Client: The target is the acyl-CoA thioester hydrolase YbgC from the PVC group, and the site spans several strands and their adjoining loops.

The target sequence is: MSETPLASCKTVIRVRYCETDAMSYLHHANFFNYFEIGRTELFRQQGGNYRTMEERGFFLVVVHIECDYKSPGRYDDELTLETRLARQTPAKLEHEYTVMRGETLIAKGKSTLACVDRTGQVQRLTDEILFGDRLSKSRV

The starting 69-residue minibinder is: MRYHAEIIRYRDGRPSVSEREISLQELFELLFEPDVDVGESPDGLSALTIPEDPDNPGRFTVWILRRLQ

Backbone model:
């Protein structure tokens, strides 16, 4: 249920000049980069680290990502990105995103991530794969 | 990126087997299915299980995937 996420975090983002067009409007593609920042930070707050996970040979890949644009962003706007882990199964992670400027809704998004290994084989999402051997070994 | 898929369809305990190649896009479509599960075949390959009917757990399909070059 989107109202009670498994985990969430908020990230403050200042829109940079390089992210805008000549009219100072935030280019729509940058929202996917913002979503990645948000889910990376959320994973870190959960005790994970993408680099460490990748060094162990496991990679989270985007299966699907979407964004609904509600109001434009502009150079130098201060945006609050809320990233929510809405659902986790052995097959995938589902995140939801809300981007606000103060009380103004700027955008909403969703993403679905799955795990593959270095050979491209799909992996089951376990605590060991996500966070390493320490937690998984202690529970067996 | 391409995968060889062994596709095992279960209908009330009766399996039927087929095989074909699938693309990365087709793999992502399988992974996007709301109730997909990931397991491992006896040979250690990735196995995706997709329920066909939420009211009939004996009807599901297993996709056993091997990465091709």
């Amino acid at each position: 249920m989107s109202e009670t996420p498994l985990a969430s975090c908020k990230t403050v983002i200042r829109v940079r000049y390089c992210e805008t067009d000549a009219m100072s409007y935030l280019h729509h593609a940058n929202f996917f980069n913002y979503f990645e920042i948000g889910r990376t930070e959320l994973f870190r707050q959960q005790g994970g680290n993408y680099r460490t996970m990748e060094e162990r040979g496991f990679f989270l890949v985007v299966v699907h990502i979407e964004c609904d644009y509600k109001s434009p962003g502009r150079y130098d706007d201060e945006l609050t990105l809320e990233t929510r882990l809405a659902r986790q199964t052995p097959a995938k992670l589902e995140h939801e995103y809300t981007v606000m400027r103060g009380e103004t809704l700027i955008a909403k998004g969703k993403s679905t991530l799955a795990c593959v290994d270095r050979t491209g084989q799909v992996q089951r999402l376990t605590d060991e794969i996500l966070f390493g051997d320490r937690l998984s070994k202690s529970r067996v | 990126m391409r995968y060889h898929a062994e596709i095992i369809r279960y209908r009330d305990g009766r399996p039927s087997v087929s095989e074909r190649e699938i693309s990365l896009q087709e793999l992502f479509e399988l992974l996007f299915e709301p109730d997909v599960d990931v397991g491992e075949s006896p040979d250690g390959l990735s196995a995706l299980t997709i329920p066909e009917d939420p009211d009939n757990p004996g009807r599901f399909t297993v996709w056993i995937l091997r990465r091709l070059q």

How do they meet?

Consultant: Every structure and binding outcome here is computed, not measured. The binder's helix lays Leu27, Phe28, Leu31 and Phe32 on a largely nonpolar patch that includes target Val61, Val63 and Val122. Binder Asp35 and Asp37 form salt bridges with target Arg87 and Arg124, respectively.

Client: In the first round, do F60Y and R67P improve complementarity at the interface?

Consultant: Yes, predicted binding improves. Both lie in the binder's fifth strand. Arg67 touches target Thr119 and hydrogen-bonds to its backbone; proline gives up that bond but rests against Thr119, Gly120 and Gln121. Its compact ring may fit this loop better. Position 60 makes no lasting contact either way, though the effects aren't separated. Both carry forward.

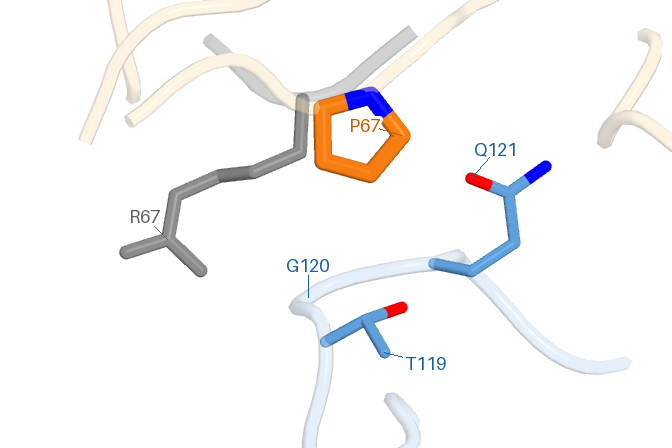
R67P beside target Thr119, Gly120 and Gln121, with the old side chain gray, the new one orange and target residues blue. Only one of the repeated predictions is pictured each time, with dashes for its possible hydrogen bonds; the discussion ignores those that don't recur across predictions.

Client: Could F32H give the binder a tighter hold?

Consultant: No, the predicted hold stays similar to that of the best design so far. At this helix position, histidine loses target Val63 but keeps His64, Thr112 and the backbone hydrogen bond to Lys92. A more polar ring apparently serves about as well. Phe32 stays.

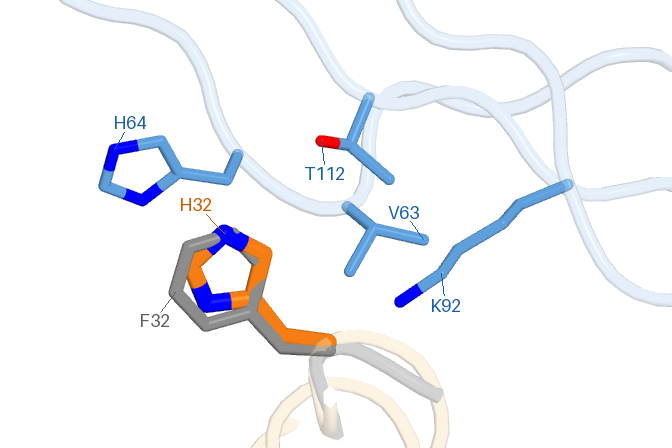
F32H with target Val63, His64, Lys92 and Thr112.

Client: Does P34N weaken or strengthen binding?

Consultant: It strengthens predicted binding. This binder loop residue switches its backbone hydrogen bond from target Arg87 to Lys92, while binder Glu33 loses its own bond to Lys92. Binder Val36 now meets target Ala91, and binder Leu48 meets target Val122. Removing proline's constraint may let the loop settle more closely. Asn34 is kept.

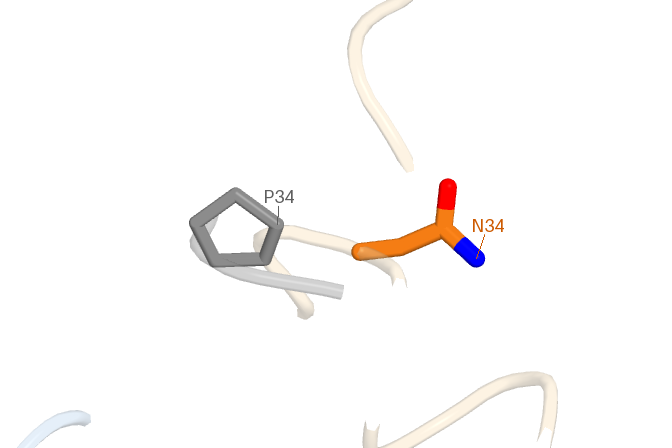
P34N, with the old binder laid onto the new pose.

Client: Before I put N34Y and S46F on the order sheet, do they hurt binding?

Consultant: Yes, predicted binding suffers badly. Ser46, in the binder's fourth strand, hydrogen-bonds to target Gln121 and the Val122 backbone. Phenylalanine lies against those residues and Gln123 but makes none of the bonds, a plausible cost. Binder Tyr34 keeps the backbone bond to target Lys92, yet could share the blame. Neither is kept.

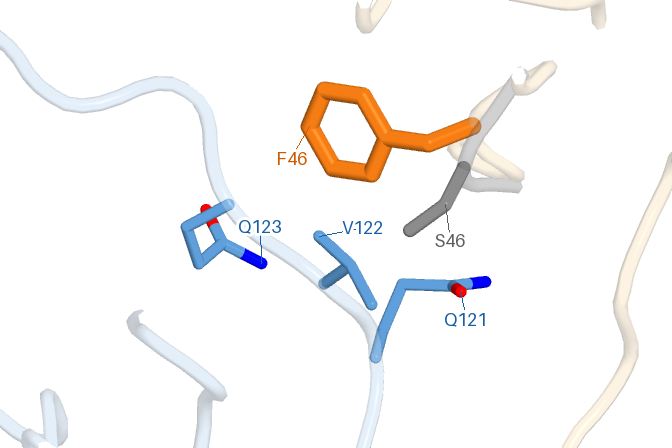
S46F with target Gln121, Val122 and Gln123.

Client: Would the variant with V36P and L45D bind less well than the best design so far?

Consultant: No, it is predicted to bind better. In the binder's fourth strand, Leu45 only grazes target Gln121, whereas aspartate hydrogen-bonds to it. Pro36 keeps valine's contact with target Ala91 and may stiffen the binder's loop. Binder Asp35 gains a salt bridge to target Lys92, though it also nears the like-charged Glu94. Either mutation could be responsible, and both carry forward.

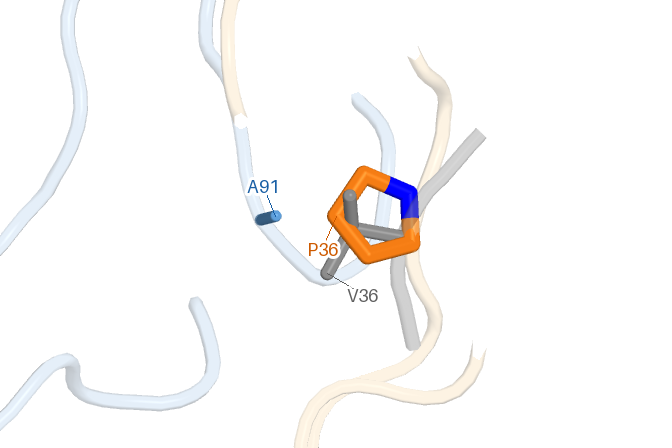
V36P with target Ala91.

Client: Is F32H with S46T an improvement over the best design so far?

Consultant: No, it's predicted to be on par, so neither is adopted. Binder His32 keeps target His64 but loses Thr112. Binder Thr46 still bonds to the target's Val122 backbone, although both it and binder Asp45 lose hydrogen bonding to Gln121. A small hydroxyl side chain may be enough here.

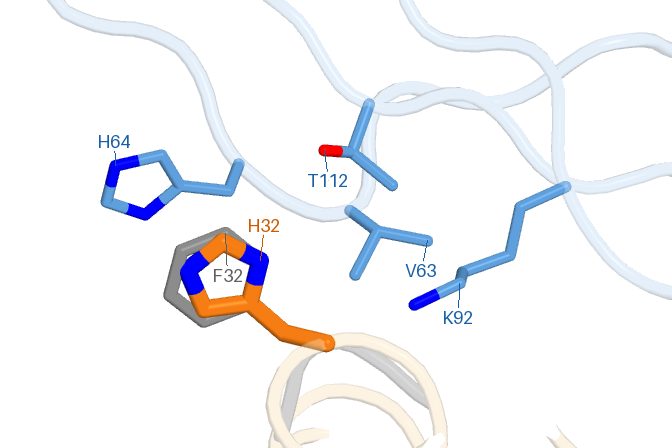
F32H with target Val63, His64, Lys92 and Thr112.

Client: Do S16E and P57D improve the fit at the interface?

Consultant: No, modelled binding is essentially unchanged. Binder position 16, in the second strand, and position 57, in a loop, make no stable target contact before or after, so the added charges seem to find no partner. Neither is kept.

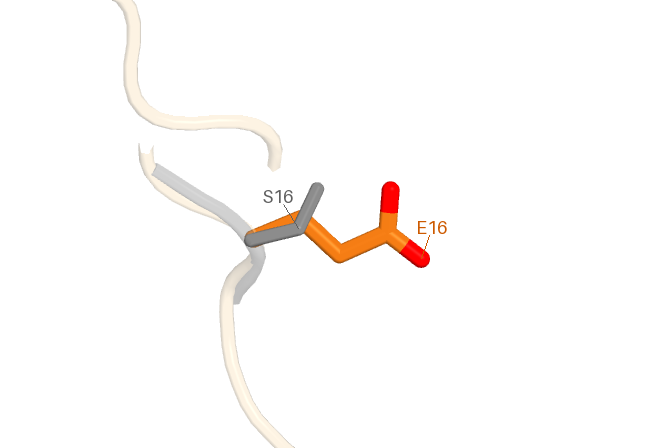
S16E on the binder.

Client: Could S16E with F32H tighten the hold?

Consultant: No, the expected hold is similar. Binder Glu16 doesn't engage the target, while His32 again gives up target Thr112 and retains His64 and the backbone bond to Lys92. The design stays as it is.

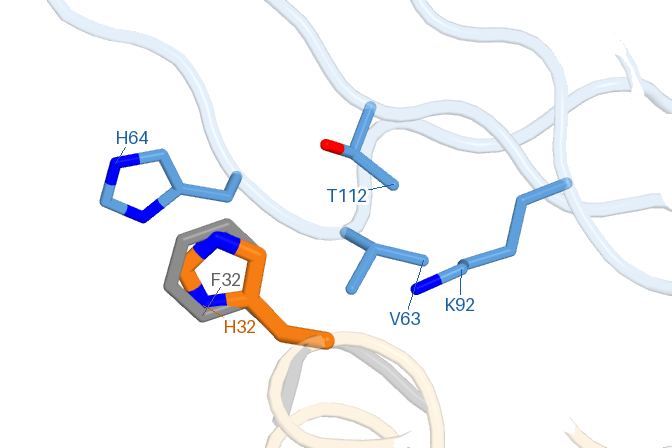
F32H near target Val63, His64, Lys92 and Thr112.

Client: Do D35E and L48Y weaken or strengthen binding?

Consultant: They greatly weaken predicted binding and are dropped. In the binder's loop, Glu35 keeps the salt bridges to target Arg87 and Lys92. In its fourth strand, Tyr48 still touches target Val122, but binder Leu27 no longer does. The bulkier tyrosine may crowd that spot, or the longer glutamate may fit poorly; the contacts hardly explain so large a loss.

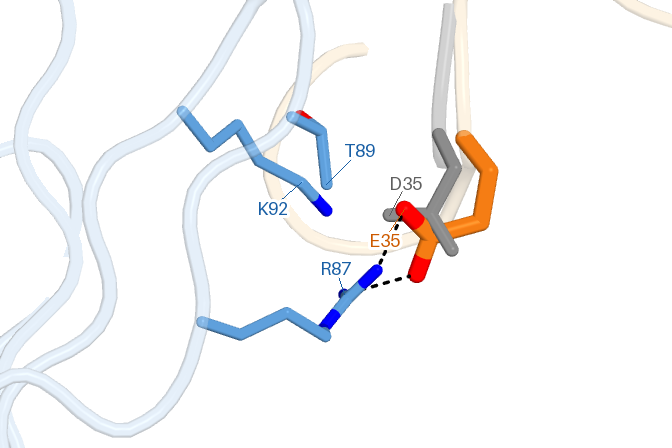
D35E with target Arg87, Thr89 and Lys92.

Client: Before I order Y10F with S18E, does that pair hurt binding?

Consultant: No, it's essentially neutral in the prediction. These positions, in the binder's first and second strands, have no persistent target contact with old or new side chains, which probably explains the tolerance. Neither carries forward.

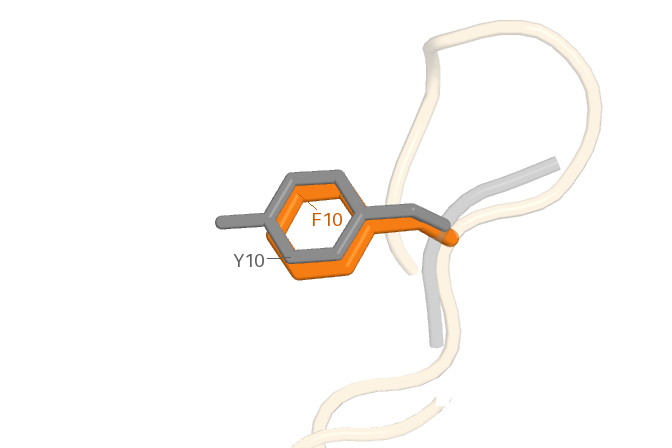
Y10F on the binder.

Client: Would F28V with L48V bind less well than the best design so far?

Consultant: Yes, far less well by prediction. Binder Phe28 spans target Val61 and Val63, whereas valine reaches only Val63. Shortening binder Leu48 loses its contact with target Val122, and binder Leu31 comes off Val63. Other contacts appear, but the smaller side chains probably leave the nonpolar patch underfilled. Both are dropped.

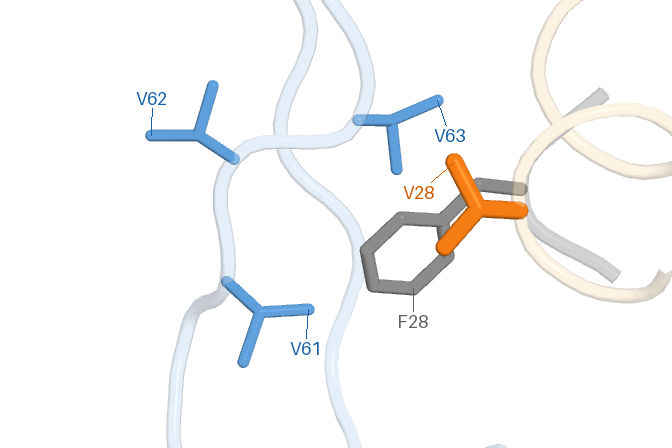
F28V with target Val61, Val62 and Val63.

Client: Is S46T with P57D an improvement?

Consultant: No, computed binding is on par, and neither is kept. Binder Thr46 again preserves the bond to the target's Val122 backbone, while hydrogen bonds from binder positions 45 and 46 to Gln121 disappear. Binder Asp57 finds no regular partner. Those Gln121 bonds therefore look dispensable in this setting.

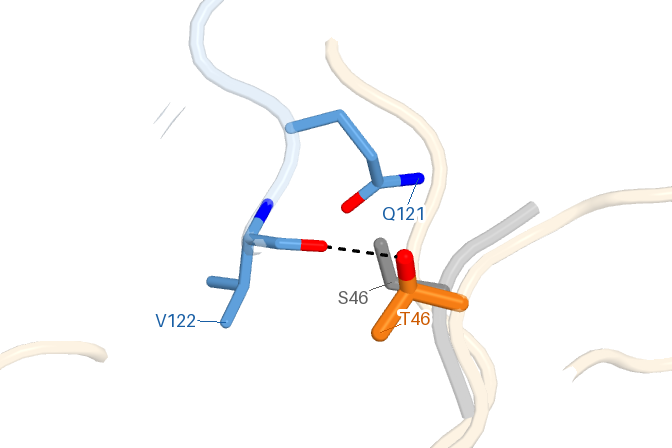
S46T with target Gln121 and Val122.

Client: Do S18E and F32H improve complementarity?

Consultant: No, predicted binding is about the same. Binder Glu18, like serine, stays out of the interface, and His32 keeps target His64 and Lys92 while losing Thr112. The best design so far stands.

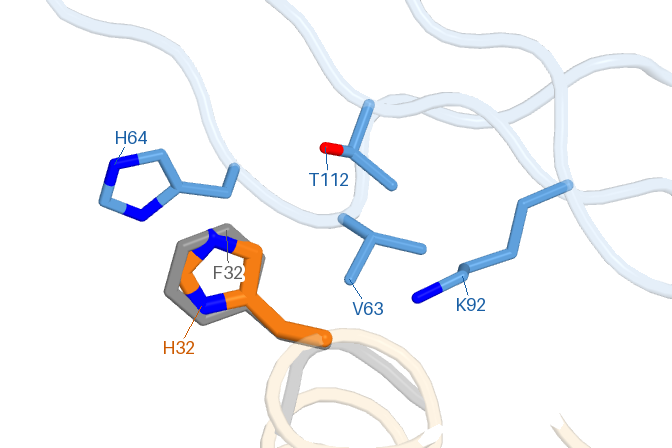
F32H beside target Val63, His64, Lys92 and Thr112.

Client: Could L27F with D35Y give a tighter hold?

Consultant: No, the predicted hold is far looser, and both are dropped. Beforehand, binder Leu27 touches target Val122, and binder Asp35 pairs with target Arg87 and Lys92. The variant can't be placed reliably, so its contacts are unknown. Lost charge or added bulk could be at fault.

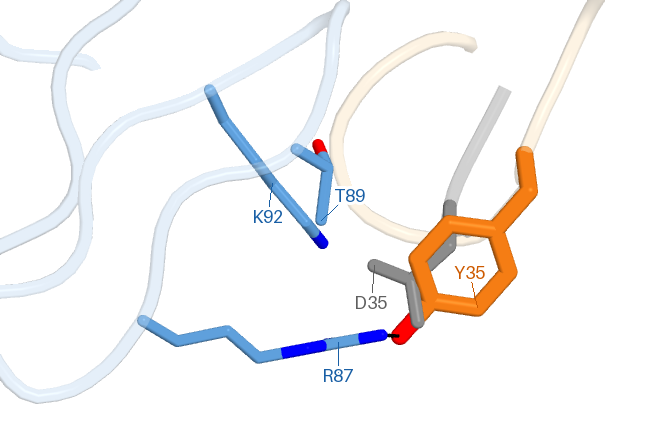
D35Y with target Arg87, Thr89 and Lys92.

Client: Do D35E and D37V strengthen binding or weaken it?

Consultant: They weaken it sharply in the prediction. Binder Glu35 retains its salt bridges, but Val37, in the third strand, merely brushes target Arg124, which aspartate pairs with. Losing that charge pair is a likely cost, though both rounds containing D35E fare badly, so it may contribute. Neither is kept.

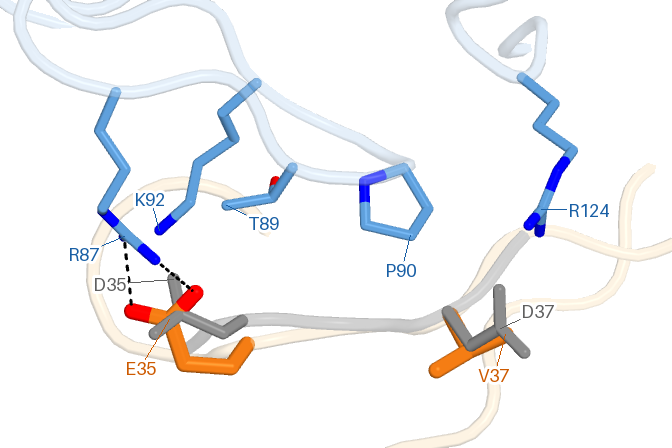
D35E and D37V with target Arg87, Thr89, Pro90, Lys92 and Arg124.

Client: Before L31R and D45G go on the order sheet, do they hurt binding?

Consultant: Yes, expected binding suffers severely, so both are dropped. Binder Leu31 sits against target Val63 with a backbone bond to Lys92, and binder Asp45 bonds to target Gln121. No trustworthy arrangement emerges for the variant. Arginine plausibly puts charge into a nonpolar patch, while glycine may loosen the strand.

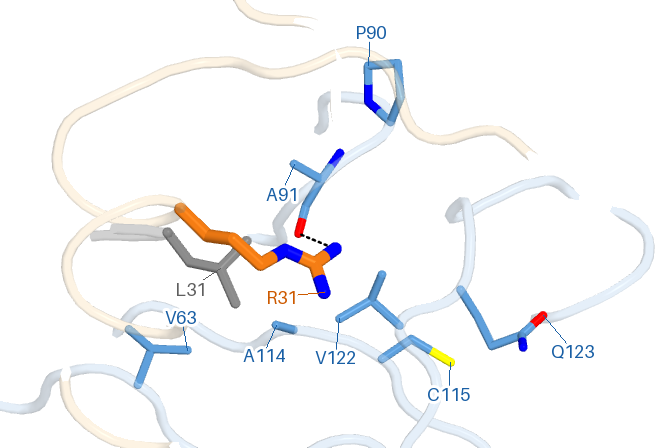
L31R with target Val63, Ala91, Ala114 and Val122 among its neighbors.

Client: Would F32M with D37H bind less well than the best design so far?

Consultant: Yes, it is predicted to bind less well. Binder Met32 keeps target His64 and Thr112 and adds Val63, but loses the backbone bond to Lys92. Binder His37 gives up the salt bridge to target Arg124 and only skims Pro90. Either loss could matter, and neither mutation is kept.

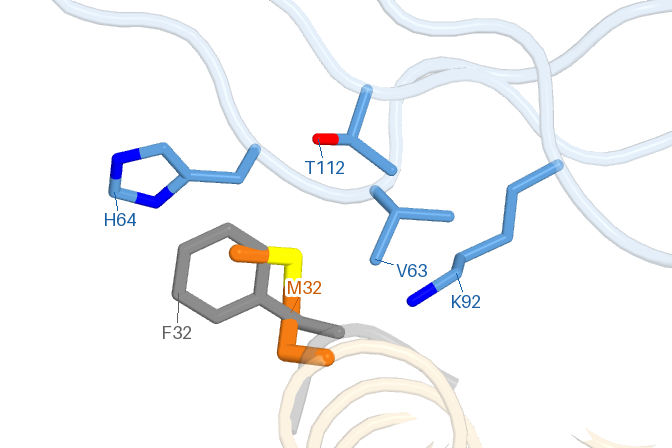
F32M with target Val63, His64, Lys92 and Thr112.

Client: Which design comes out best overall?

Consultant: The one carrying P34N, V36P, L45D, F60Y and R67P. It is predicted to bind far better than the start, with a confidently modelled interface.

Its sequence is: MRYHAEIIRYRDGRPSVSEREISLQELFELLFENDPDVGESPDGDSALTIPEDPDNPGRYTVWILRPLQ

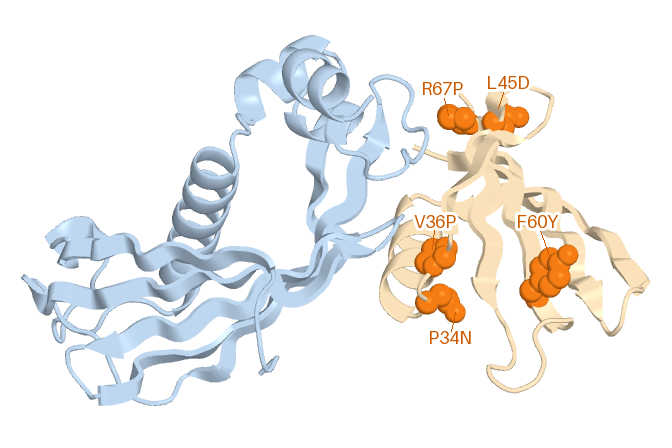
The final complex, with the target pale blue, the binder pale orange and side chains that differ from the start as orange spheres.

Client: What does this target want from a binder?

Consultant: The predictions favor a nonpolar center, with binder Leu27, Phe28, Leu31 and Leu48 covering target Val61, Val63 and Val122. Binder position 32 takes either phenylalanine or histidine against target His64. Alongside, they favor short acidic side chains: binder Asp35 for target Arg87 and Lys92, and binder Asp37 for target Arg124, which binder Val38 also holds through a backbone bond.

In the binder's loop they favor Asn34 over proline, the only gain traced to a single mutation. Pro36 against target Ala91, and Asp45 and Pro67 by target Gln121, each arrive as part of a favorable pair. Binder position 46 suits serine or threonine, which can bond to the target's Val122 backbone.

They argue against shrinking, enlarging or charging the nonpolar center, putting a bulky ring at 46, or replacing Asp35 or Asp37, though each warning comes from paired mutations. Adding acidic residues away from the interface brings no predicted gain.